Reading an antibody interface with the fluoride channel FluC

The starting design is an antibody Fv that sits against several helices of its target and the loop joining two of them. The target is FluC, a bacterial fluoride-specific ion channel.

Target sequence: MWKDIIYVGIGGGIGSIFRFIVSRVIIRFVNQEWIFTGTLTVNITGCFLIGLLSGWMLSHQPENQLFRLLFIVGFCGGYTTFSTFAFENLRLLETNQRGLFTLYTSLGVALGLIAVWGGMKLTM

Starting design: VH: QVQLVQSGAEVKKPGSSVKVSCKASGGSPNIPFDSWVRQAPGQGLEYLGWILPLIDTAKYNEKFKGRVTITADKSTSTAYMELSSLRSEDTAVYYCARTEYDLDRYPFVSDYWGQGTMVTVSS VL: DVVMTQSPLSLPVTLGQPASISCRSSQSLKTTYTSNSLYWFQQRPGQSPRRLIYKASKRDSGVPDRFSGSGSGTDFTLKISRVEAEDVGVYYCMQNLGLRITFGQGTKLEIK

Modelled complex:
């Protein structure tokens, strides 16, 4: 029990740090109205990563609790963010950017699903 | 609770094929892994393969590679196992089994088995 | 593939007495923290198999506490503290390291 919590915490902390860094790097190269692409990038790459990790684990070490807690529950959980995704979409709606809202929401959901599916296919 | 109901007994001639169905009922939010296992009369259990319907991916025991095909119909919650080029050694009871996958919980905690389908191969 | 070897293959036992079944794998079944990818199944006469033990030592829900599993690595044991009439059947060990599942030969438990 205590070891499980610690591994989730370590993975989540590292994942959150990577989310922060990757999103800040991405947004340095876009206009103010496209800042959501930082969060989009981490969410899509995180979905792909959780697909890869899940597929690999199930194929090779399906009962590996350390791997699951550290990398899947922890890292991927901290690296992706639904709360920031939702907050950014609310801002787009409040600033009358309905086109970007539609694009961001649609791409986030569609590419996320494709990324998980594709990641699992590659490592199963 | 999930229940697995298999198709009825079959008698087949050597060289033909058989397709056994396994219908799942009882609903579950978890992601299923469906496995197929057989048991020749008076003998032990032998693994054939599995399928993960979510991504339509199946893998097979190398002993049966080329002869076994496992598929799933997600719309009817039914898995299928087809064994071709039947021989008398393939006479056995064929079972489907389901375990469930959940990323947030320990995978493979659940264990469900069908009732078995007797396949008899005789000339 | 991982070969699973059970001993004994036939186990006559008196009601109320303990029973012990051994299973040996050709490779280590450890995954993490001493976790082991080893399962025990019971098949009563005329019935489908039923899982009793997962992770080498954890009982499935609805399994009586007279069943216990132990062992690590390559050597595993299923114990029944007091055999009852309904325990008659064949017991299998199984491994699913990397989903390349293999079963032991089975141990037939009978009442003397």
């Amino acid at each position: 029990m205590w070891k499980d919590i610690i591994y989730v915490g370590i993975g989540g902390g590292i994942g959150s740090i990577f989310r922060f860094i990757v999103s800040r790097v991405i947004i340095r190269f876009v206009n103010q109205e496209w800042i959501f692409t930082g969060t989009l990038t981490v969410n899509i790459t995180g979905c792909f990563l959780i697909g890869l990790l899940s597929g690999w684990m199930l194929s090779h070490q399906p009962e590996n609790q350390l791997f699951r807690l550290l990398f899947i529950v922890g890292f991927c959980g901290g690296y992706t963010t639904f709360s920031t995704f939702a907050f950014e979409n609310l801002r787009l709606l409040e600033t009358n950017q309905r086109g970007l809202f539609t694009l961001y929401t649609s791409l986030g959901v569609a590419l996320g699903l494709i990324a998980v599916w594709g990641g699992m296919k590659l490592t199963m | 609770q999930v229940q697995l109901v298999q198709s009825g007994a079959e008698v087949k001639k050597p060289g033909s094929s058989v397709k056994v169905s396994c219908k799942a009922s009882g609903g579950s939010p978890n992601i299923p892994f469906d496995s197929w296992v057989r048991q020749a009369p008076g003998q032990g259990l032998e693994y054939l393969g599995w399928i993960l319907p979510l991504i339509d991916t199946a893998k097979y025991n190398e002993k049966f590679k080329g002869r076994v095909t496992i598929t799933a119909d997600k719309s009817t919650s039914t898995a299928y196992m087809e064994l071709s080029s039947l021989r008398s050694e393939d006479t056995a009871v064929y079972y489907c089994a389901r375990t469930e996958y959940d990323l947030d919980r320990y995978p493979f905690v659940s264990d469900y088995w069908g009732q078995g389908t007797m396949v008899t191969v005789s000339s | 593939d991982v070969v699973m070897t059970q001993s004994p293959l036939s186990l006559p036992v008196t009601l109320g007495q303990p029973a012990s079944i051994s299973c040996r794998s050709s490779q280590s079944l450890k995954t993490t923290y001493t976790s082991n990818s080893l399962y025990w199944f019971q098949q009563r006469p005329g019935q489908s198999p039923r899982r009793l033990i997962y992770k080498a030592s954890k009982r499935d829900s609805g399994v009586p506490d007279r069943f216990s599993g132990s062992g690590s690595g390559t050597d595993f044991t299923l114990k029944i503290s007091r055999v009852e009439a309904e325990d008659v059947g064949v017991y299998y060990c199984m491994q699913n390291l990397g989903l390349r599942i293999t079963f032991g030969q089975g141990t037939k438990l009978e009442i003397k």

All structures and effects on binding described here come from computational prediction, and none has been measured in a laboratory. Binder residues carry H: for the heavy chain or L: for the light chain, while target residues have no prefix. Numbering runs sequentially along each chain.

CDR-H2 covers a largely nonpolar patch formed by target Trp117, Met120, Lys121 and Met124. CDR-H3 lies against Leu58 and Pro62 and reaches Arg68 with its backbone. The light chain meets the polar stretch from His60 to Gln65 and also touches Tyr7. Each round mutates the working design, meaning the best one so far.

Round 1. What happens with H:T57S, L:T32L and L:Y39H? H:Thr57 hydrogen-bonds to Lys121, L:Thr32 rests against Asn64 and Leu66, and L:Tyr39 hydrogen-bonds to Glu63. Prediction: The combination is predicted to weaken binding and is dropped. The variant cannot be placed reliably, so its contacts are unknown. Altering three polar side chains at once may disturb the fit, but no single mutation can be blamed.

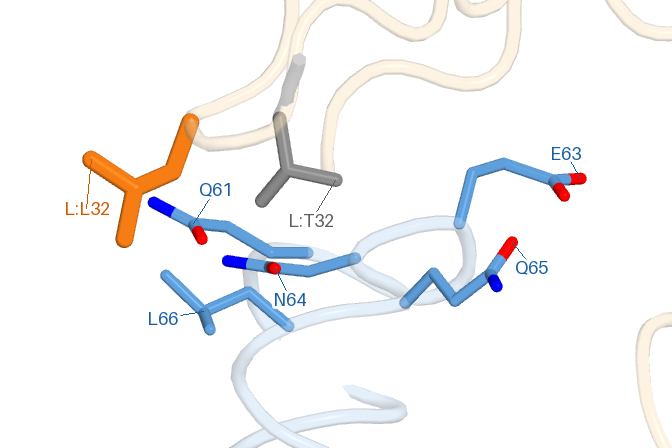
L:T32L is shown near target Asn64 and Leu66, with the old side chain gray, the new one orange and target residues blue. These views use one predicted model apiece and draw its polar contacts as dashes; a bond that most other predictions lack is treated as absent in the text.

Round 2. H:Leu52 lies against Met124, while L:Tyr33 both touches Tyr7 and hydrogen-bonds to it. How does the design fare with H:L52Y and L:Y33I? Prediction: These mutations are predicted to weaken binding greatly, so the start remains the working design. No dependable structure emerges. A tyrosine hydroxyl may sit poorly beside methionine, or branched isoleucine may fit badly in CDR-L1.

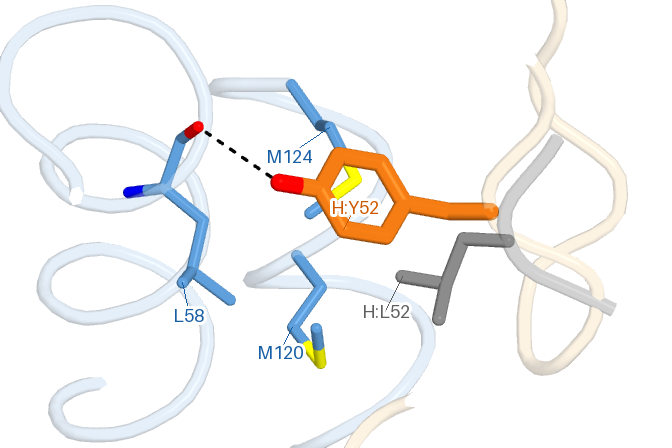
H:L52Y is shown with target Leu58, Met120 and Met124.

Round 3. What follows from H:T57V and H:D104G? The threonine hydrogen-bonds to Lys121, and H:Asp104 bonds to Arg68 through its backbone. Prediction: Predicted binding is about the same, and neither mutation is kept. H:Val57 packs against Lys121 and Met124, H:Gly104 only grazes Arg68, and L:Thr31 gains contact with Asn64. Valine has nearly the shape of threonine, and its nonpolar contacts may make up for the lost hydrogen bonds.

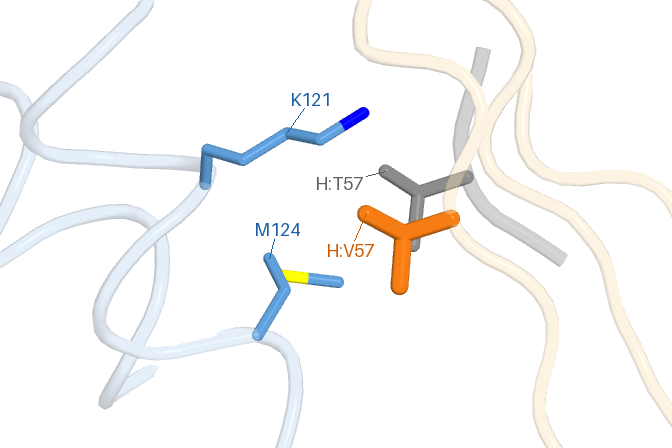
H:T57V appears beside target Lys121 and Met124.

Round 4. H:Ile55 touches Trp117, Met120, Lys121 and Met124, with a backbone hydrogen bond to Lys121. H:Pro107 brushes Pro62 and Arg68, and L:Leu99 rests on Leu58. What do H:I55V, H:P107V and L:L99Y do together? Prediction: They are predicted to leave binding roughly unchanged, and the working design stands. H:Val55 retains Trp117, Met120 and the backbone bond, while H:Val107 and L:Tyr99 scarcely reach Glu63 and Ser59, respectively. L:Gly98 loses its bond to His60, but H:Thr57 now meets Met124 and H:Tyr101 engages Pro62, so gains and losses plausibly cancel.

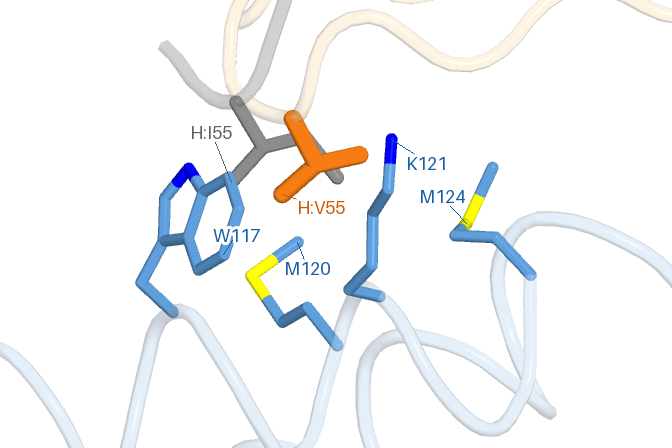
H:I55V is drawn among target Trp117, Met120, Lys121 and Met124.

Round 5. Where do H:I55L, L:Y33W and L:S37R lead? H:Ile55 sits on the patch around Met120, L:Tyr33 bonds to Tyr7, and L:Ser37 lightly touches Glu63. Prediction: This set is predicted to weaken binding sharply and is discarded. Its placement is too uncertain to show contacts. Leucine is a conservative replacement, so crowding from two larger side chains in CDR-L1 seems the likelier cause, though the round does not separate them.

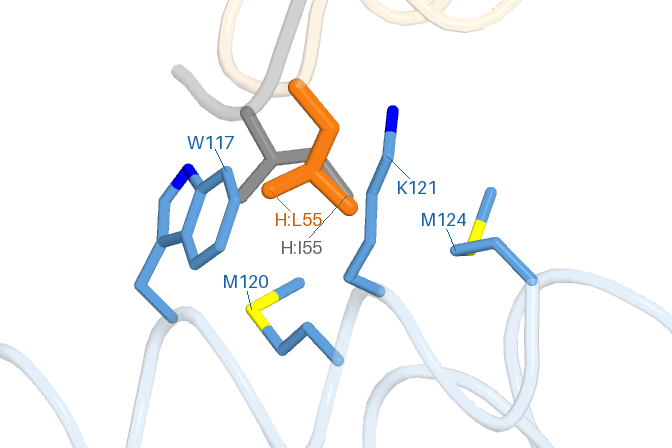
H:I55L is shown with target Trp117, Met120, Lys121 and Met124.

Round 6. H:Asp56 makes only glancing contact with Lys121, as L:Ser37 does with Glu63. What comes of placing aromatic rings there with H:D56W and L:S37Y? Prediction: The rings are predicted to weaken binding by a wide margin, and the working design stays. No trustworthy arrangement is found. One possible reading is that these positions lack room for a ring, since a residue can make little target contact and still be hemmed in by its own loop.

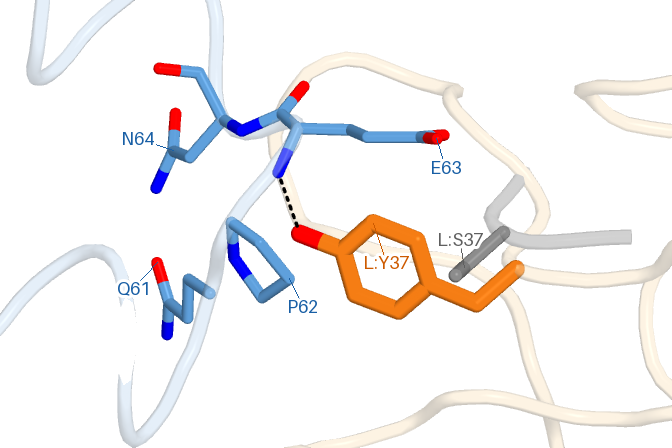
L:S37Y appears alongside target Gln61, Pro62, Glu63 and Asn64.

Round 7. How about H:L52F with L:S37N? The leucine contacts Met124, and the serine just reaches Glu63. Prediction: Little change in binding is predicted, so the pair is not carried forward. H:Phe52 spans Met120 and Met124, and L:Asn37 settles against Glu63. A nonpolar ring appears to suit the methionines, and a modest polar side chain appears to fit at L:37, but the added contacts bring no clear benefit.

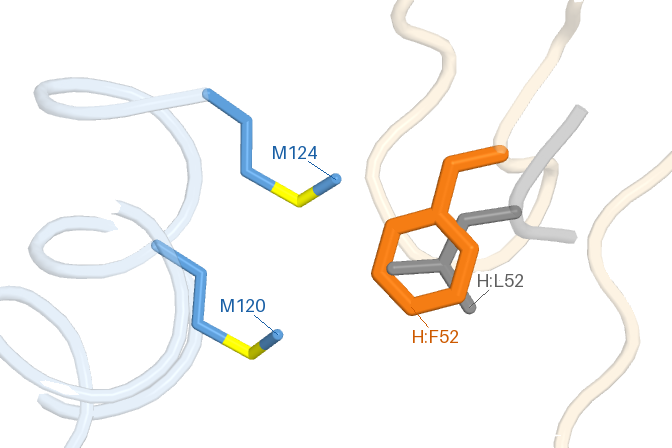
H:L52F is drawn next to target Met120 and Met124.

Round 8. L:Thr31 touches Glu63 and hydrogen-bonds to its backbone, while L:Tyr33 pairs with Tyr7. What is the effect of L:T31I and L:Y33P? Prediction: Binding is predicted to hold about steady, and the working design is unchanged. L:Ile31 lies against Gln61, Glu63 and Asn64, whereas L:Pro33 has no lasting contact with the target. Either the Tyr7 interaction contributes little, or the isoleucine may compensate for its loss.

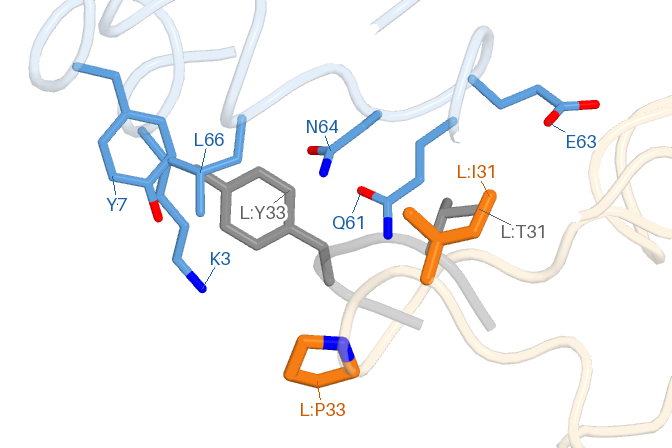
L:T31I and L:Y33P are shown with target residues including Tyr7, Gln61, Glu63 and Asn64.

Round 9. What should we expect from H:Y101R and L:G98I? H:Tyr101 hydrogen-bonds to Ser54 and leans on Leu58, and L:Gly98 bonds backbone to backbone with His60. Prediction: Together they are predicted to weaken binding severely, and both are set aside. Without a reliable structure, the reason is a guess. Arginine may be a poor substitute for a ring beside nonpolar Leu58, and isoleucine, which branches close to the backbone, may strain CDR-L3.

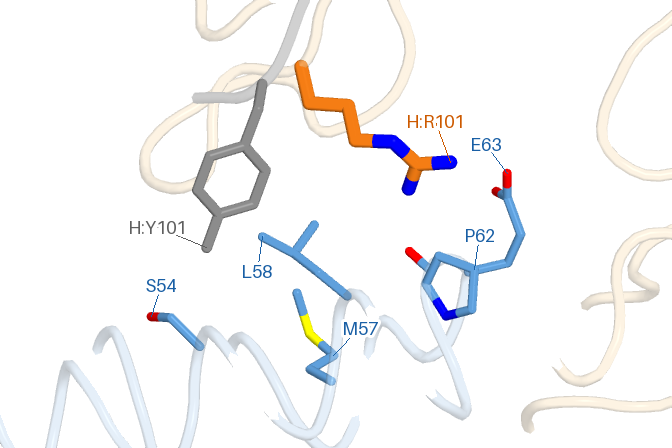
H:Y101R appears near target Ser54, Leu58 and Pro62.

Round 10. H:Leu103 contacts Ile50 and Ile72 and bonds to Arg68 through its backbone, while H:Pro107 skims Pro62 and Arg68. How do H:L103Y and H:P107R compare? Prediction: The pair is predicted to strengthen binding and enters the working design. H:Tyr103 keeps the backbone bond and lies against Arg68, and H:Arg107 meets Glu63. H:Tyr101 gains packing and a hydrogen bond at Pro62, and H:Tyr106 now touches Arg68. Meanwhile L:Tyr39 and L:Gly98 lose their hydrogen bonds, and L:Leu99 leaves Leu58. A positive charge near Glu63 and a resettled CDR-H3 may outweigh those losses, though neither mutation can take sole credit.

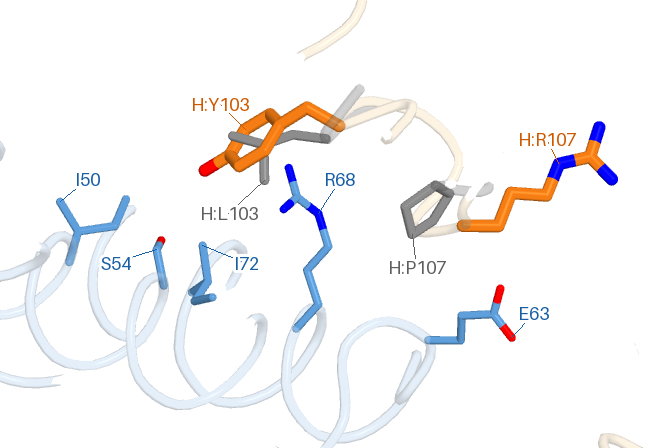
H:L103Y and H:P107R are shown near target Ser54, Glu63 and Arg68, with the earlier binder overlaid on the variant's pose.

Round 11. What happens with H:Y103D and H:F108H? In the working design, H:Tyr103 engages Arg68, and H:Phe108 rests on Pro62 with a backbone bond to Glu63. Prediction: The change is predicted to weaken binding greatly, so both earlier residues stay. The variant has no well-defined position on the target. Aspartate might seem a natural partner for Arg68, but both mutations replace broad aromatic surfaces with smaller, more polar groups, which probably costs packing.

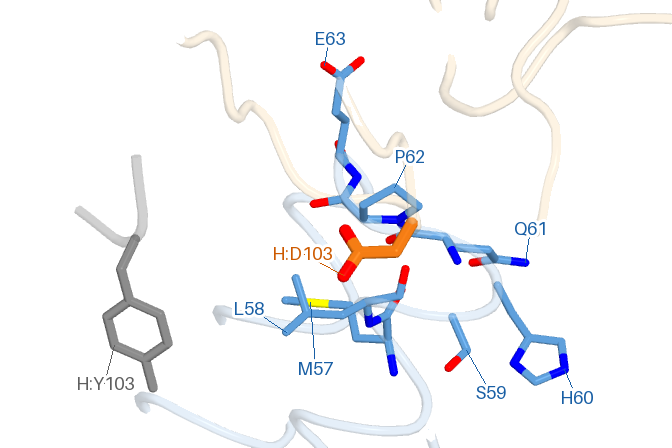
H:Y103D is shown near target Met57, Leu58 and Pro62, with the variant overlaid on the earlier design's pose.

Round 12. H:Tyr106 now lies against Gln65 and Arg68. L:Thr32 only brushes Glu63, Asn64 and Gln65, as L:Gly98 does Ser59 and His60. What do H:Y106G, L:T32E and L:G98K bring? Prediction: The trio is predicted to strengthen binding, and all three are carried forward. H:Gly106 bonds to Gln65 through its backbone, L:Glu32 contacts Asn64 and Leu66, and L:Lys98 reaches His60. H:Arg105 gains a backbone bond to Arg68 as H:Tyr103 loses its own, and H:Phe33 gives up a contact with Met124. Glycine may let the loop's backbone approach the target, although the light-chain mutations could matter as much.

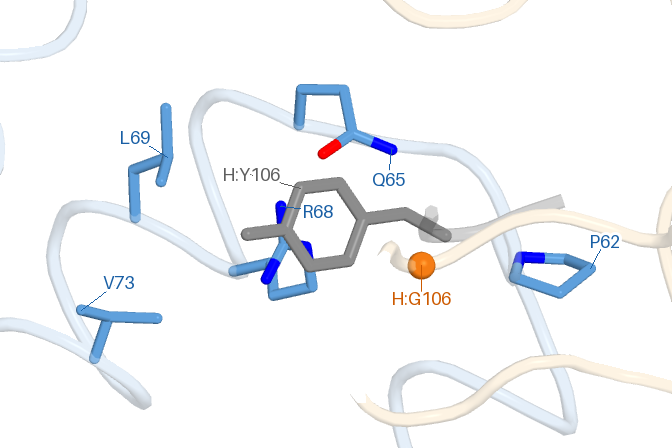
H:Y106G is drawn with target Pro62, Gln65 and Arg68.

Round 13. How does the design respond to H:L54G and H:G106R? H:Leu54 touches Met120, and H:Gly106 makes its backbone bond to Gln65. Prediction: These substitutions are predicted to weaken binding drastically and are rejected. No contacts can be read with confidence. Removing the leucine probably sacrifices nonpolar packing, while arginine at H:106 would add bulk and positive charge near Arg68.

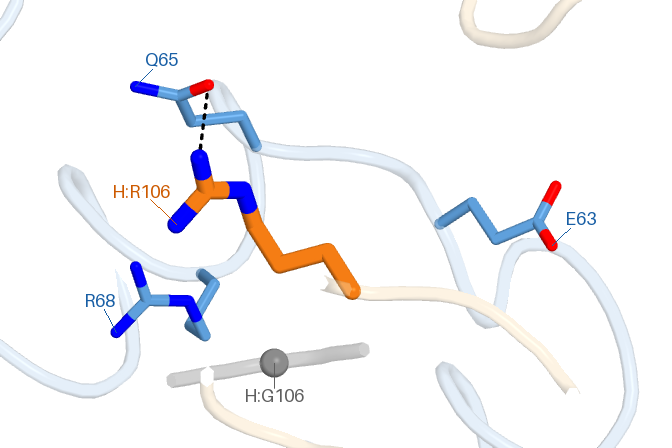
H:G106R appears beside target Glu63, Gln65 and Arg68.

Round 14. H:Asp104 and H:Arg105 each hydrogen-bond to Arg68 through the backbone. What results from H:D104A and H:R105D? Prediction: Both join the working design, because together they are predicted to strengthen binding. The two backbone bonds persist, and H:Asp105 adds another to Gln65. Removing a positive charge near Arg68 may help, as may a subtle change in loop shape. No salt bridge from the new aspartate is seen.

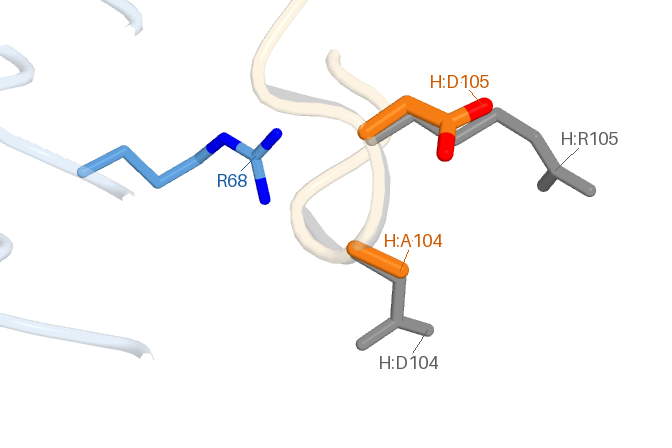
H:D104A and H:R105D are shown with target Arg68.

Round 15. What about H:I55L with L:E32A? H:Ile55 still touches Trp117, Met120, Lys121 and Met124, while L:Glu32 now only grazes Asn64. Prediction: Predicted binding is essentially level, so the working design is retained. H:Leu55 keeps both methionines and the backbone bond to Lys121, and L:Ala32 likewise grazes Asn64. H:Trp50 and H:Leu52 lose Met124, and H:Asp56 loses a backbone bond to Lys121. New contacts from H:Phe33 to Pro62, and from L:Tyr33 to Asp4 and Tyr7, may offset this.

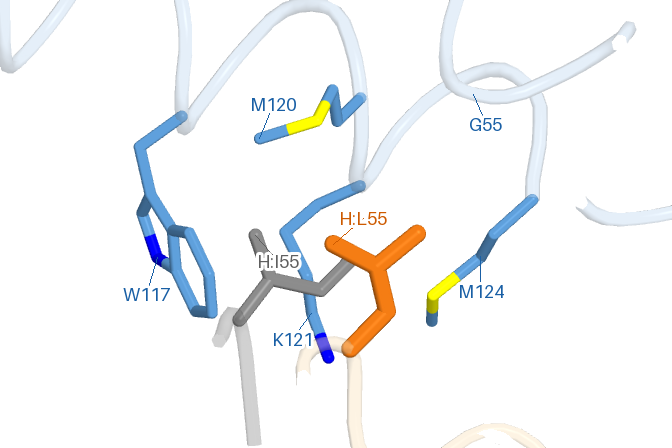
H:I55L is drawn with target Gly55, Trp117, Met120, Lys121 and Met124.

The best design overall is the one from round 14. It carries H:L103Y, H:D104A, H:R105D, H:Y106G, H:P107R, L:T32E and L:G98K. Together these are predicted to strengthen binding greatly over the start, although confidence in the modelled interface is only moderate.

Final design: VH: QVQLVQSGAEVKKPGSSVKVSCKASGGSPNIPFDSWVRQAPGQGLEYLGWILPLIDTAKYNEKFKGRVTITADKSTSTAYMELSSLRSEDTAVYYCARTEYDYADGRFVSDYWGQGTMVTVSS VL: DVVMTQSPLSLPVTLGQPASISCRSSQSLKTEYTSNSLYWFQQRPGQSPRRLIYKASKRDSGVPDRFSGSGSGTDFTLKISRVEAEDVGVYYCMQNLKLRITFGQGTKLEIK

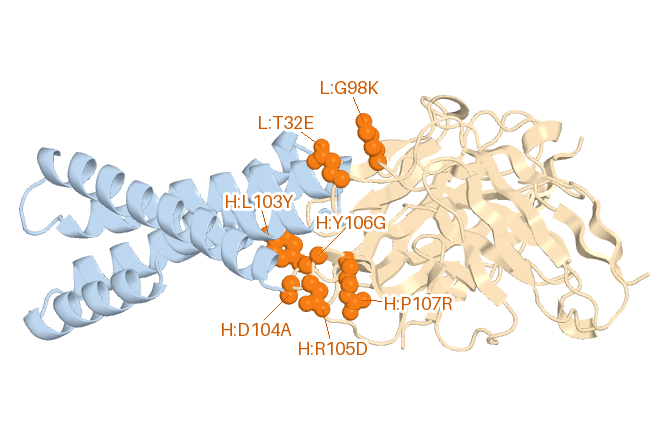
The whole final complex shows the target in pale blue and the binder in pale orange, with side chains that differ from the start as orange spheres.

What does FluC want from a binder? Around Trp117, Met120 and Met124, the predictions favor nonpolar cover, supplied here by H:Trp50, H:Leu52, H:Leu54 and H:Ile55, with neighboring hydrogen bonds to Lys121. Phenylalanine at H:52, valine or leucine at H:55 and valine at H:57 appear tolerated, without clear gain.

Around Ser54, Leu58 and Pro62, they favor the aromatic side chains of H:Tyr101, H:Tyr103 and H:Phe108, with H:Tyr103 ending up hydrogen-bonded to Ser54. Every improving round involves CDR-H3, where compact H:Ala104, H:Asp105 and H:Gly106 offer their backbone to Gln65 and Arg68. Positive charge seems best placed by Glu63, which touches H:Arg107 and forms a salt bridge with L:Lys55. The value of L:Glu32 and L:Lys98 is less clear, since neither is among the final design's firm contacts.

The predictions disfavor variants that trade the CDR-H3 rings at H:101, H:103 and H:108 for charged or more polar groups, put bulky residues at L:37, or combine glycine at H:54 with arginine at H:106. Each of these changes comes with other mutations, so the warnings apply most firmly to the combinations tried.